# Interface chemistry of a minibinder for a C-deglycosylation enzyme

The target is the beta subunit of a bacterial C-deglycosylation enzyme.

Target sequence: MPTKLMRLGFDDRILSNKHFQPIALNDNTVGFNLGVYLNYYRGVAISCIDKLELSVNGKSVPEHFICVVINEKKFTVAQLKDLYSEFWGIRNKIDLEVYNGGLPPGEHDIELTLELRNPYMRFAPRVYGMFDSSAHKTMTLAQEVKTL

Starting binder: MSEKIKKYLEELEKYLNSPGFAKFVKKATPEELGKIMAFYRYFKYDNKRPLFLNDKEILQELERAFDIIKKKGGEFNLFDEFR

Predicted starting complex, target first:
């Protein structure tokens, strides 16, 4: 376990309001999308993601409902640890596609736990700094639908 | 990948593009929908990831997916020959 989490004060930028939107397949709502930006000054490899957990309205989202979209490629949460060659830049949004059947219109309480290894901060052999890109925000489900 | 698996994936894709899918979405639990969508997305969009399932495991998951669809979809009957 890392012993220290660094957190920068850019919380409002982590979760994208306009990319919190319904997902449809052939006009059928199948879930929702959550756009996520990295809360750091430098980009990192995706394999630096140590923890990714999502709750909606106080209810945990099962990991197998989540498809992670990075650079137009799609991965399970379990695959992330192996993505040493996929880079997450500070200007790049990743998307969490959550296939739970969708959410009703209106406001929803979104809690993202996102903790990463910091490859730029090594304290000792195999002891790296960690940074916290978690966010907790009430957001309105956007009207624009992401079609698959 | 075996021809049987390819055929199952093609039939799943046909179903997801059919009016029967709309009926399924209305009747399915989030758990049932999540399993079908996660499985479909794994094979549709991740051509660069090595498969961690052998052919037997893939067939089992496909048969399970179609059992869910048959139970909830009403008019889906394309895979009786593969049961």

Every structure and outcome here is predicted by a model, and none is measured.

## The second helix and its approach

The first candidate carries Ala22Tyr in the binder's second helix, where alanine only grazes target Asn28. It ranks lower than the starting design, our baseline. The model cannot place it confidently, perhaps because the ring needs more room than the site offers.

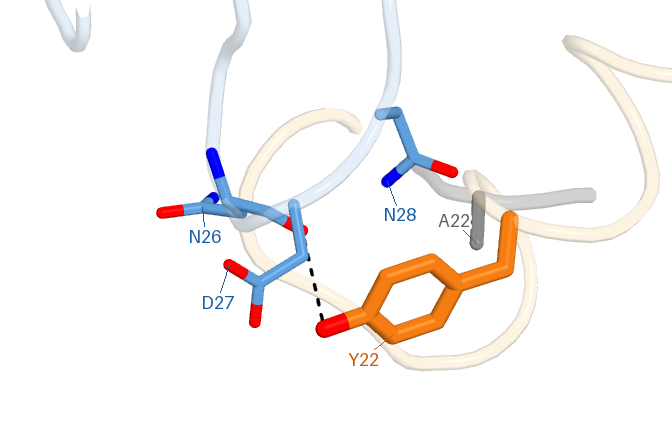
Ala22Tyr near target Asn26, Asp27 and Asn28, with the old side chain gray, the new one orange and target residues blue. Each close-up shows one of several predicted models, with close polar atoms joined by dashes; the text counts only contacts that most of the models share.

Ala22Gly removes the methyl group beside target Asn28. The ranking is essentially unchanged, and alanine stays. Glycine keeps the faint contact, suggesting that the methyl adds little. Elsewhere, binder Arg41 loses both a salt bridge to target Glu97 and a like-charge approach to target Lys74, changes that may offset each other.

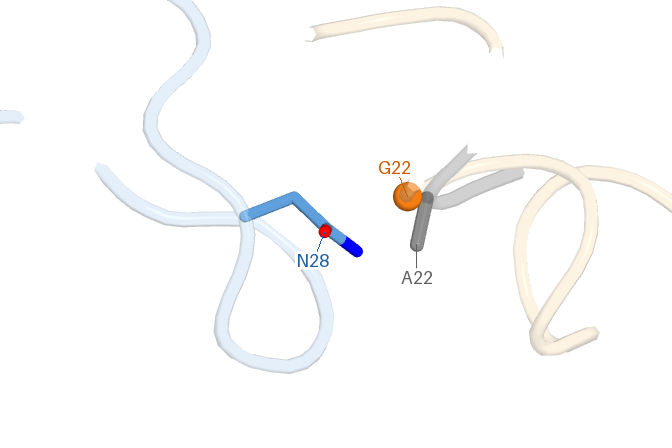
Ala22Gly beside target Asn28.

In the first helix, Asn17Ser shortens a residue that hydrogen-bonds to target Asn26. The candidate is level by the score and is not adopted. Serine makes the same bond, so either polar group apparently serves, and binder Asn47 gains one to the backbone of target Lys74.

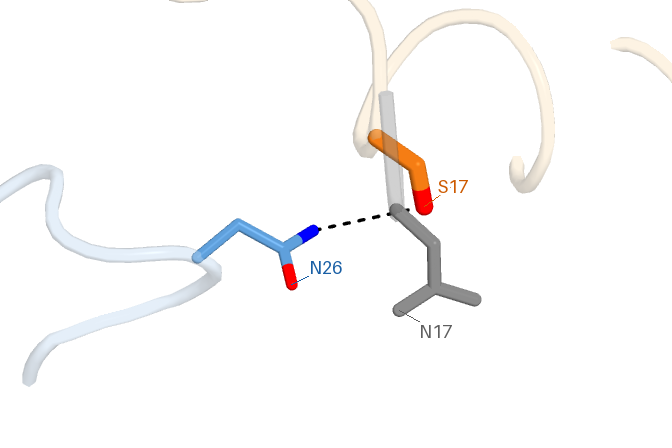
Asn17Ser beside target Asn26.

## The third helix

Pro30Ser and Arg41Phe come together. The proline rests against target Phe65 and Asn100. The arginine lies against target Lys74, Tyr99 and Leu148, pairing with Glu97 and hydrogen-bonding to Tyr99. These swaps are predicted to diminish binding. No reliable pose emerges; phenylalanine cannot make arginine's polar bonds, but either swap could be responsible.

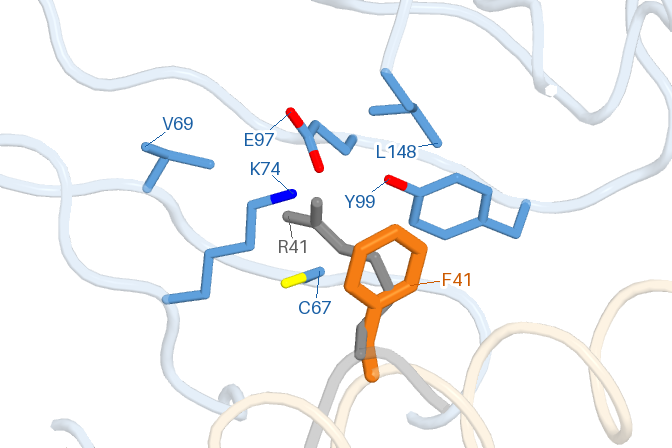
Arg41Phe among target Lys74, Glu97, Tyr99 and Leu148.

Met37Tyr replaces a flexible chain lying on target Leu25, Val30 and Tyr99, while Arg41Asp reverses the charge facing target Glu97. This candidate is inferior by the score, and its placement is uncertain. A rigid ring may fit the hydrophobic patch poorly, and aspartate may repel the glutamate.

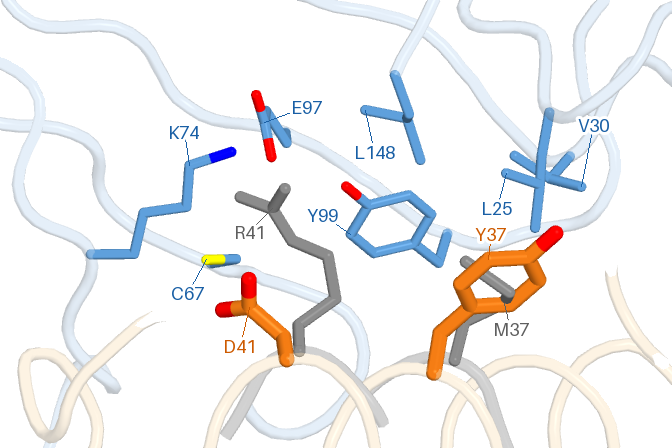
Met37Tyr and Arg41Asp laid onto the baseline pose, near target Leu25, Val30, Glu97 and Tyr99.

The next candidate combines Lys35Asn, Ala38Gly, Arg41Glu and Lys48His. Binder Lys35 and Ala38 brush target His64, Arg41 pairs with target Glu97, and the binder's loop residue Lys48 has no lasting partner. It ranks lower, without a dependable pose. Facing acids and a helix loosened by glycine are both plausible causes.

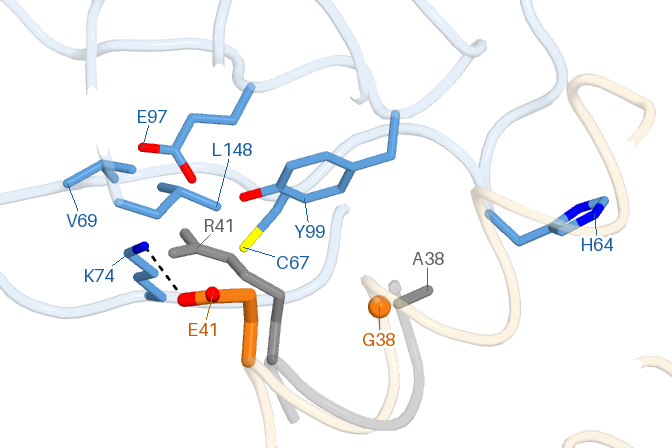
Arg41Glu and Ala38Gly with target His64, Lys74, Glu97 and Tyr99.

## The helical face and adjoining loop

Asp46Trp alters a binder loop residue that makes no consistent target contact. The ranking holds about steady, and the baseline stays. The new pose is doubtful, however, so contacts cannot explain this apparent tolerance.

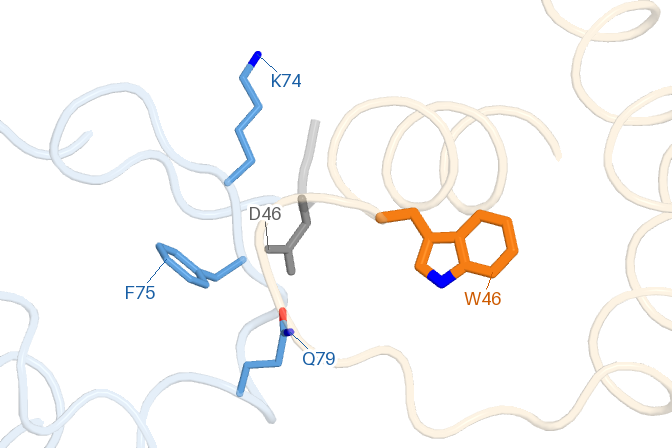
Asp46Trp overlaid on the baseline pose, near target Lys74, Phe75 and Gln79.

Phe21Tyr adds a hydroxyl to a ring seated on target Leu25, Asn28 and Val30, and Ala22Thr enlarges its neighbor beside Asn28. Predicted binding diminishes. The model finds no convincing arrangement; burying a hydroxyl could be costly, as could a branched side chain at position 22.

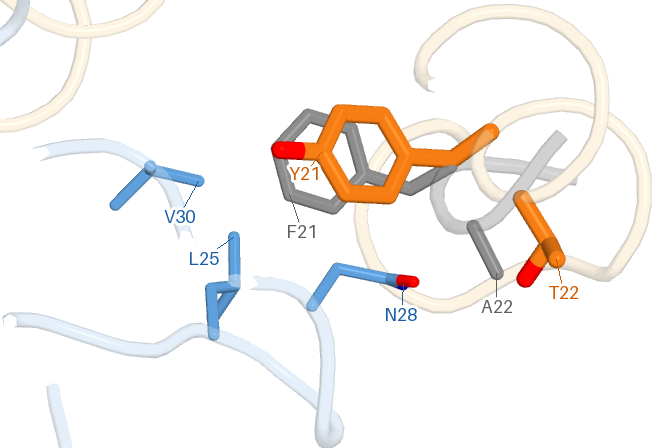
Phe21Tyr and Ala22Thr against target Leu25, Asn28 and Val30.

Asn17Glu, Met37Glu, Arg41Val and Tyr45His span the interface, where the old residues meet target Asn26, the Leu25 patch, Glu97 and Lys74, respectively. By the score, the combination is inferior. Its pose is unresolved, though placing a charge on a hydrophobic patch is one likely liability.

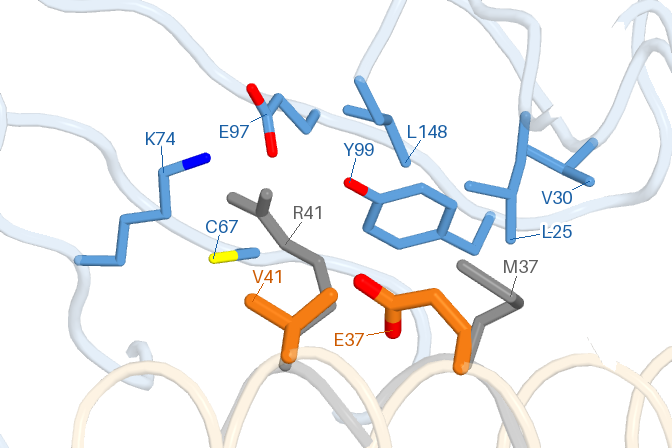
Met37Glu and Arg41Val superimposed on the baseline pose, with target Leu25, Val30, Glu97 and Tyr99.

Pro30Tyr alone changes the residue touching target Phe65 and Asn100. The candidate ranks lower and cannot be positioned with confidence. A large, rigid ring may be hard to accommodate here, even beside an aromatic partner.

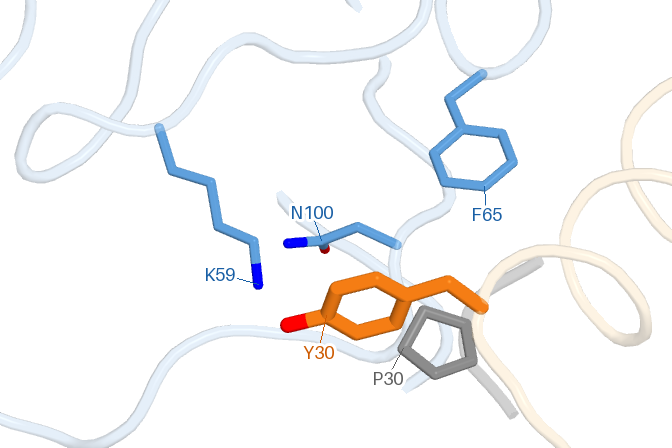
Pro30Tyr near target Lys59, Phe65 and Asn100.

Now consider Glu31Leu, Leu33Tyr, Arg41Tyr and Arg49Phe. In the baseline, Glu31 hydrogen-bonds to target His64, Leu33 touches target Val30, Arg41 pairs with target Glu97, and Arg49 lacks a regular partner. The set is predicted to diminish binding. With no trustworthy pose, lost polar bonds and added bulk remain only suspects.

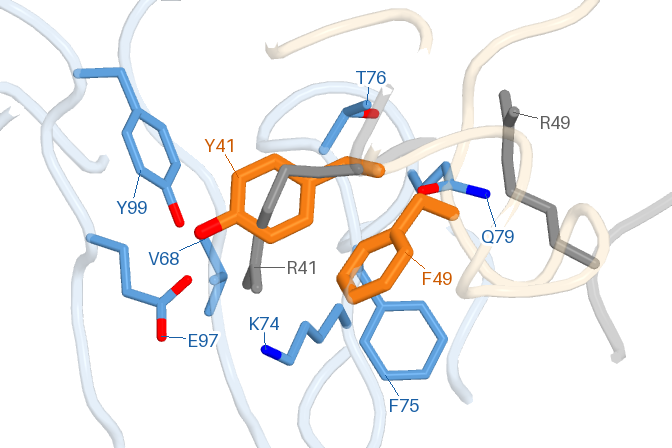
Arg41Tyr and Arg49Phe laid onto the baseline pose, near target Lys74, Gln79, Glu97 and Tyr99.

Ala38Ile enlarges a third-helix residue that just reaches target His64. This candidate is superior by the score and becomes the baseline. Isoleucine nestles against target Phe65, Cys67 and Tyr99, probably filling hydrophobic space that alanine leaves empty.

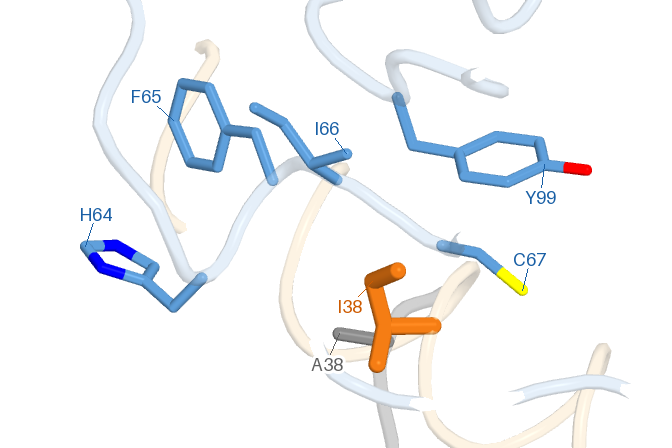
Ala38Ile among target His64, Phe65, Ile66, Cys67 and Tyr99.

On this baseline come Arg41Phe and Tyr45Asp. The arginine still pairs with target Glu97; the tyrosine touches target Leu148 and makes hydrogen bonds involving backbone atoms with it and target Lys74. The pair ranks lower, leaving the pose uncertain. Losing the positive charge, the tyrosine's packing, or both may account for this.

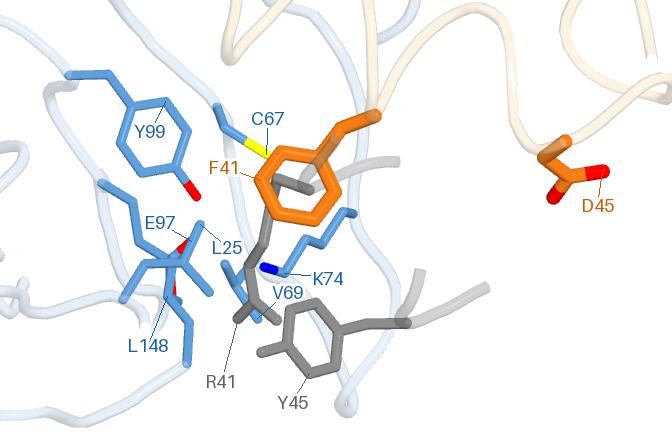
Arg41Phe and Tyr45Asp with target Lys74, Glu97, Tyr99 and Leu148.

## Around target Leu25 to Asn28

Ala22Leu revisits the glancing contact with target Asn28. It proves inferior by the score, with no secure placement. Since tyrosine also ranks lower here and glycine is neutral, the position seems to need a small residue.

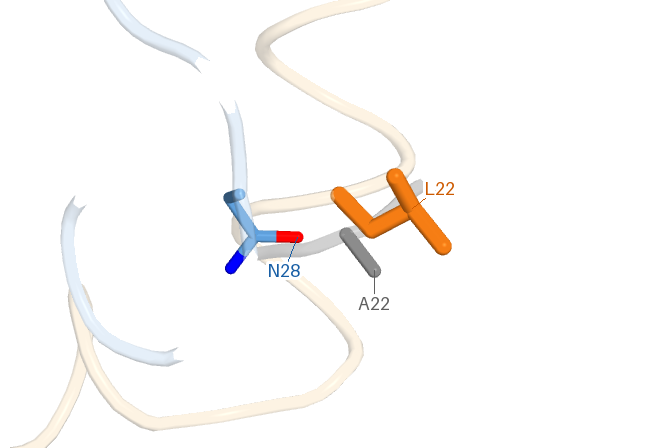
Ala22Leu beside target Asn28.

Asn17Tyr puts a ring where the amide hydrogen-bonds to target Asn26. The swap is predicted to boost binding and joins Ile38 in the baseline. Tyrosine lies against target Leu25 and Asn26 and hydrogen-bonds to the backbone of target Leu148, while the binder backbone at 17 and 18 bonds to Asn26. The ring probably supplies reach and surface that asparagine and serine lack.

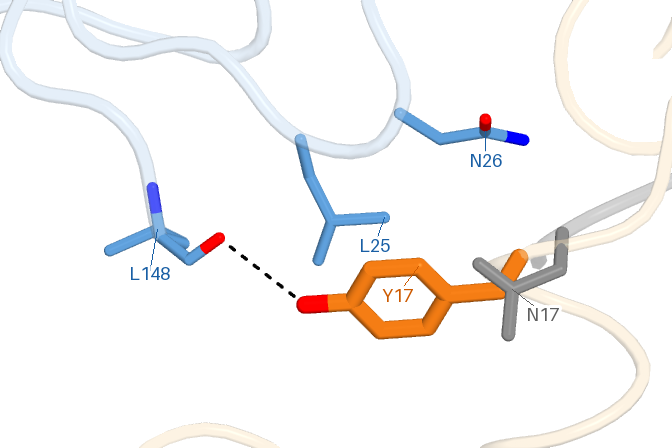
Asn17Tyr with target Leu25, Asn26 and Leu148.

## Around target Phe65 and Phe75

Pro30Gln and Gly34Ala both face target Phe65, which proline contacts and glycine only skims, along with target Tyr99. The candidate ranks higher, so both swaps carry forward. Each new residue sits against Phe65, and glutamine hydrogen-bonds to the backbone of target Asn100, although binder Arg41 loses its bond to Tyr99. Flexible glutamine may fit where tyrosine does not, and alanine may steady the helix, but their contributions cannot be separated.

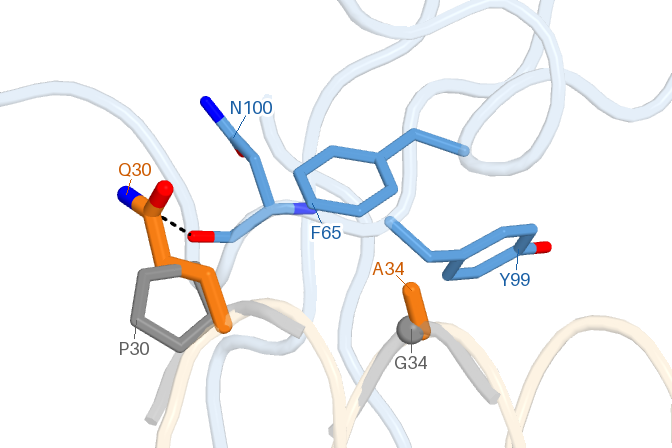
Pro30Gln and Gly34Ala near target Phe65, Tyr99 and Asn100.

Another candidate combines Tyr42Leu, Pro50Ala, Leu62Phe and Glu81Ala. The tyrosine covers target Cys67, Lys74, Phe75 and Thr76, the proline's backbone bonds to target Gln79, and the other two have no persistent target contact. The set is superior by the score and becomes the baseline. Leucine retains only Lys74 and Phe75, Ala50 keeps the backbone bond, positions 62 and 81 remain uninvolved, and binder Val25 loses its packing against target Asn28. These contacts do not explain the gain.

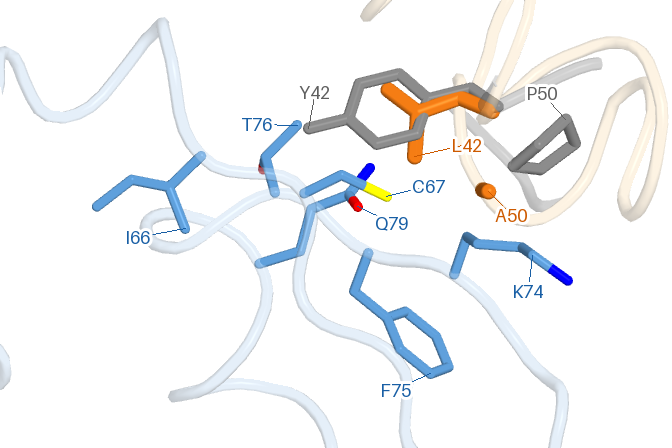
Tyr42Leu and Pro50Ala with target Cys67, Lys74, Phe75, Thr76 and Gln79.

Tyr17Leu and Ser18Asn alter the binder segment bonded to target Asn26, and they arrive with Gln30Asp and Glu31Leu, which replace the hydrogen-bond partners of target Asn100 and His64. Binding is predicted to diminish, and the baseline stands. The backbone bonds to Asn26 survive, but the ring's contacts vanish, Asp30 touches only target Phe65, and Leu31 hardly reaches the target. Binder Tyr40 also leaves target Leu25. Together these losses likely outweigh the restored bond from binder Arg41 to target Tyr99.

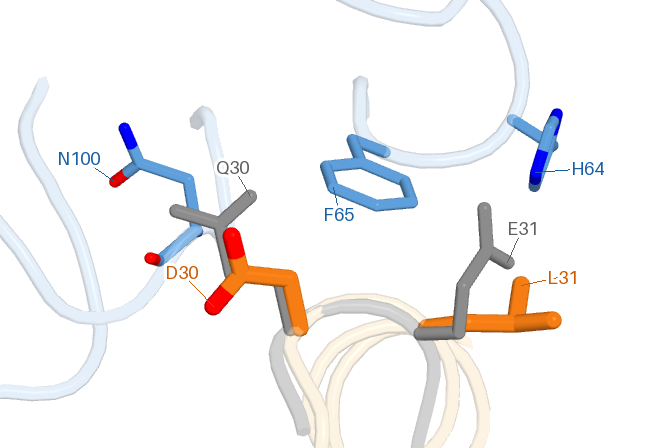
Gln30Asp and Glu31Leu near target His64, Phe65 and Asn100.

## The whole interface

The best design carries Asn17Tyr, Pro30Gln, Gly34Ala, Ala38Ile, Tyr42Leu, Pro50Ala, Leu62Phe and Glu81Ala. It ranks far higher than the start, and its interface is confidently predicted.

Final binder: MSEKIKKYLEELEKYLYSPGFAKFVKKATQEELAKIMIFYRLFKYDNKRALFLNDKEILQEFERAFDIIKKKGGEFNLFDAFR

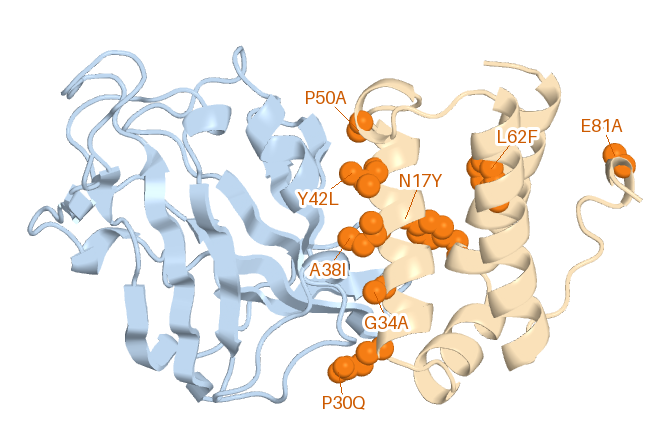
The final complex, with the target pale blue, the binder pale orange and side chains that differ from the start as orange spheres.

The predictions favor a hydrophobic face edged with hydrogen bonds. The clearest evidence, from single swaps, supports a branched hydrophobic residue at binder position 38, against target Phe65, Cys67 and Tyr99, and a tyrosine at 17, spanning target Leu25, Asn26 and Leu148. Nonpolar Phe21, Leu33 and Met37 on the binder cover the target's Leu25 and Val30 patch.

Grouped swaps lend weaker support to binder Gln30 and Glu31 as long polar partners for target Asn100 and His64, and to Ala34 and Leu42 for packing. Every candidate that replaces binder Arg41 ranks lower, so arginine facing target Glu97 is worth keeping, although it is never swapped alone.

The predictions disfavor bulk at binder position 22 and tyrosine at 30. More tentatively, they argue against acids at 37 or 41 and against giving up the hydrogen bonds around the rim.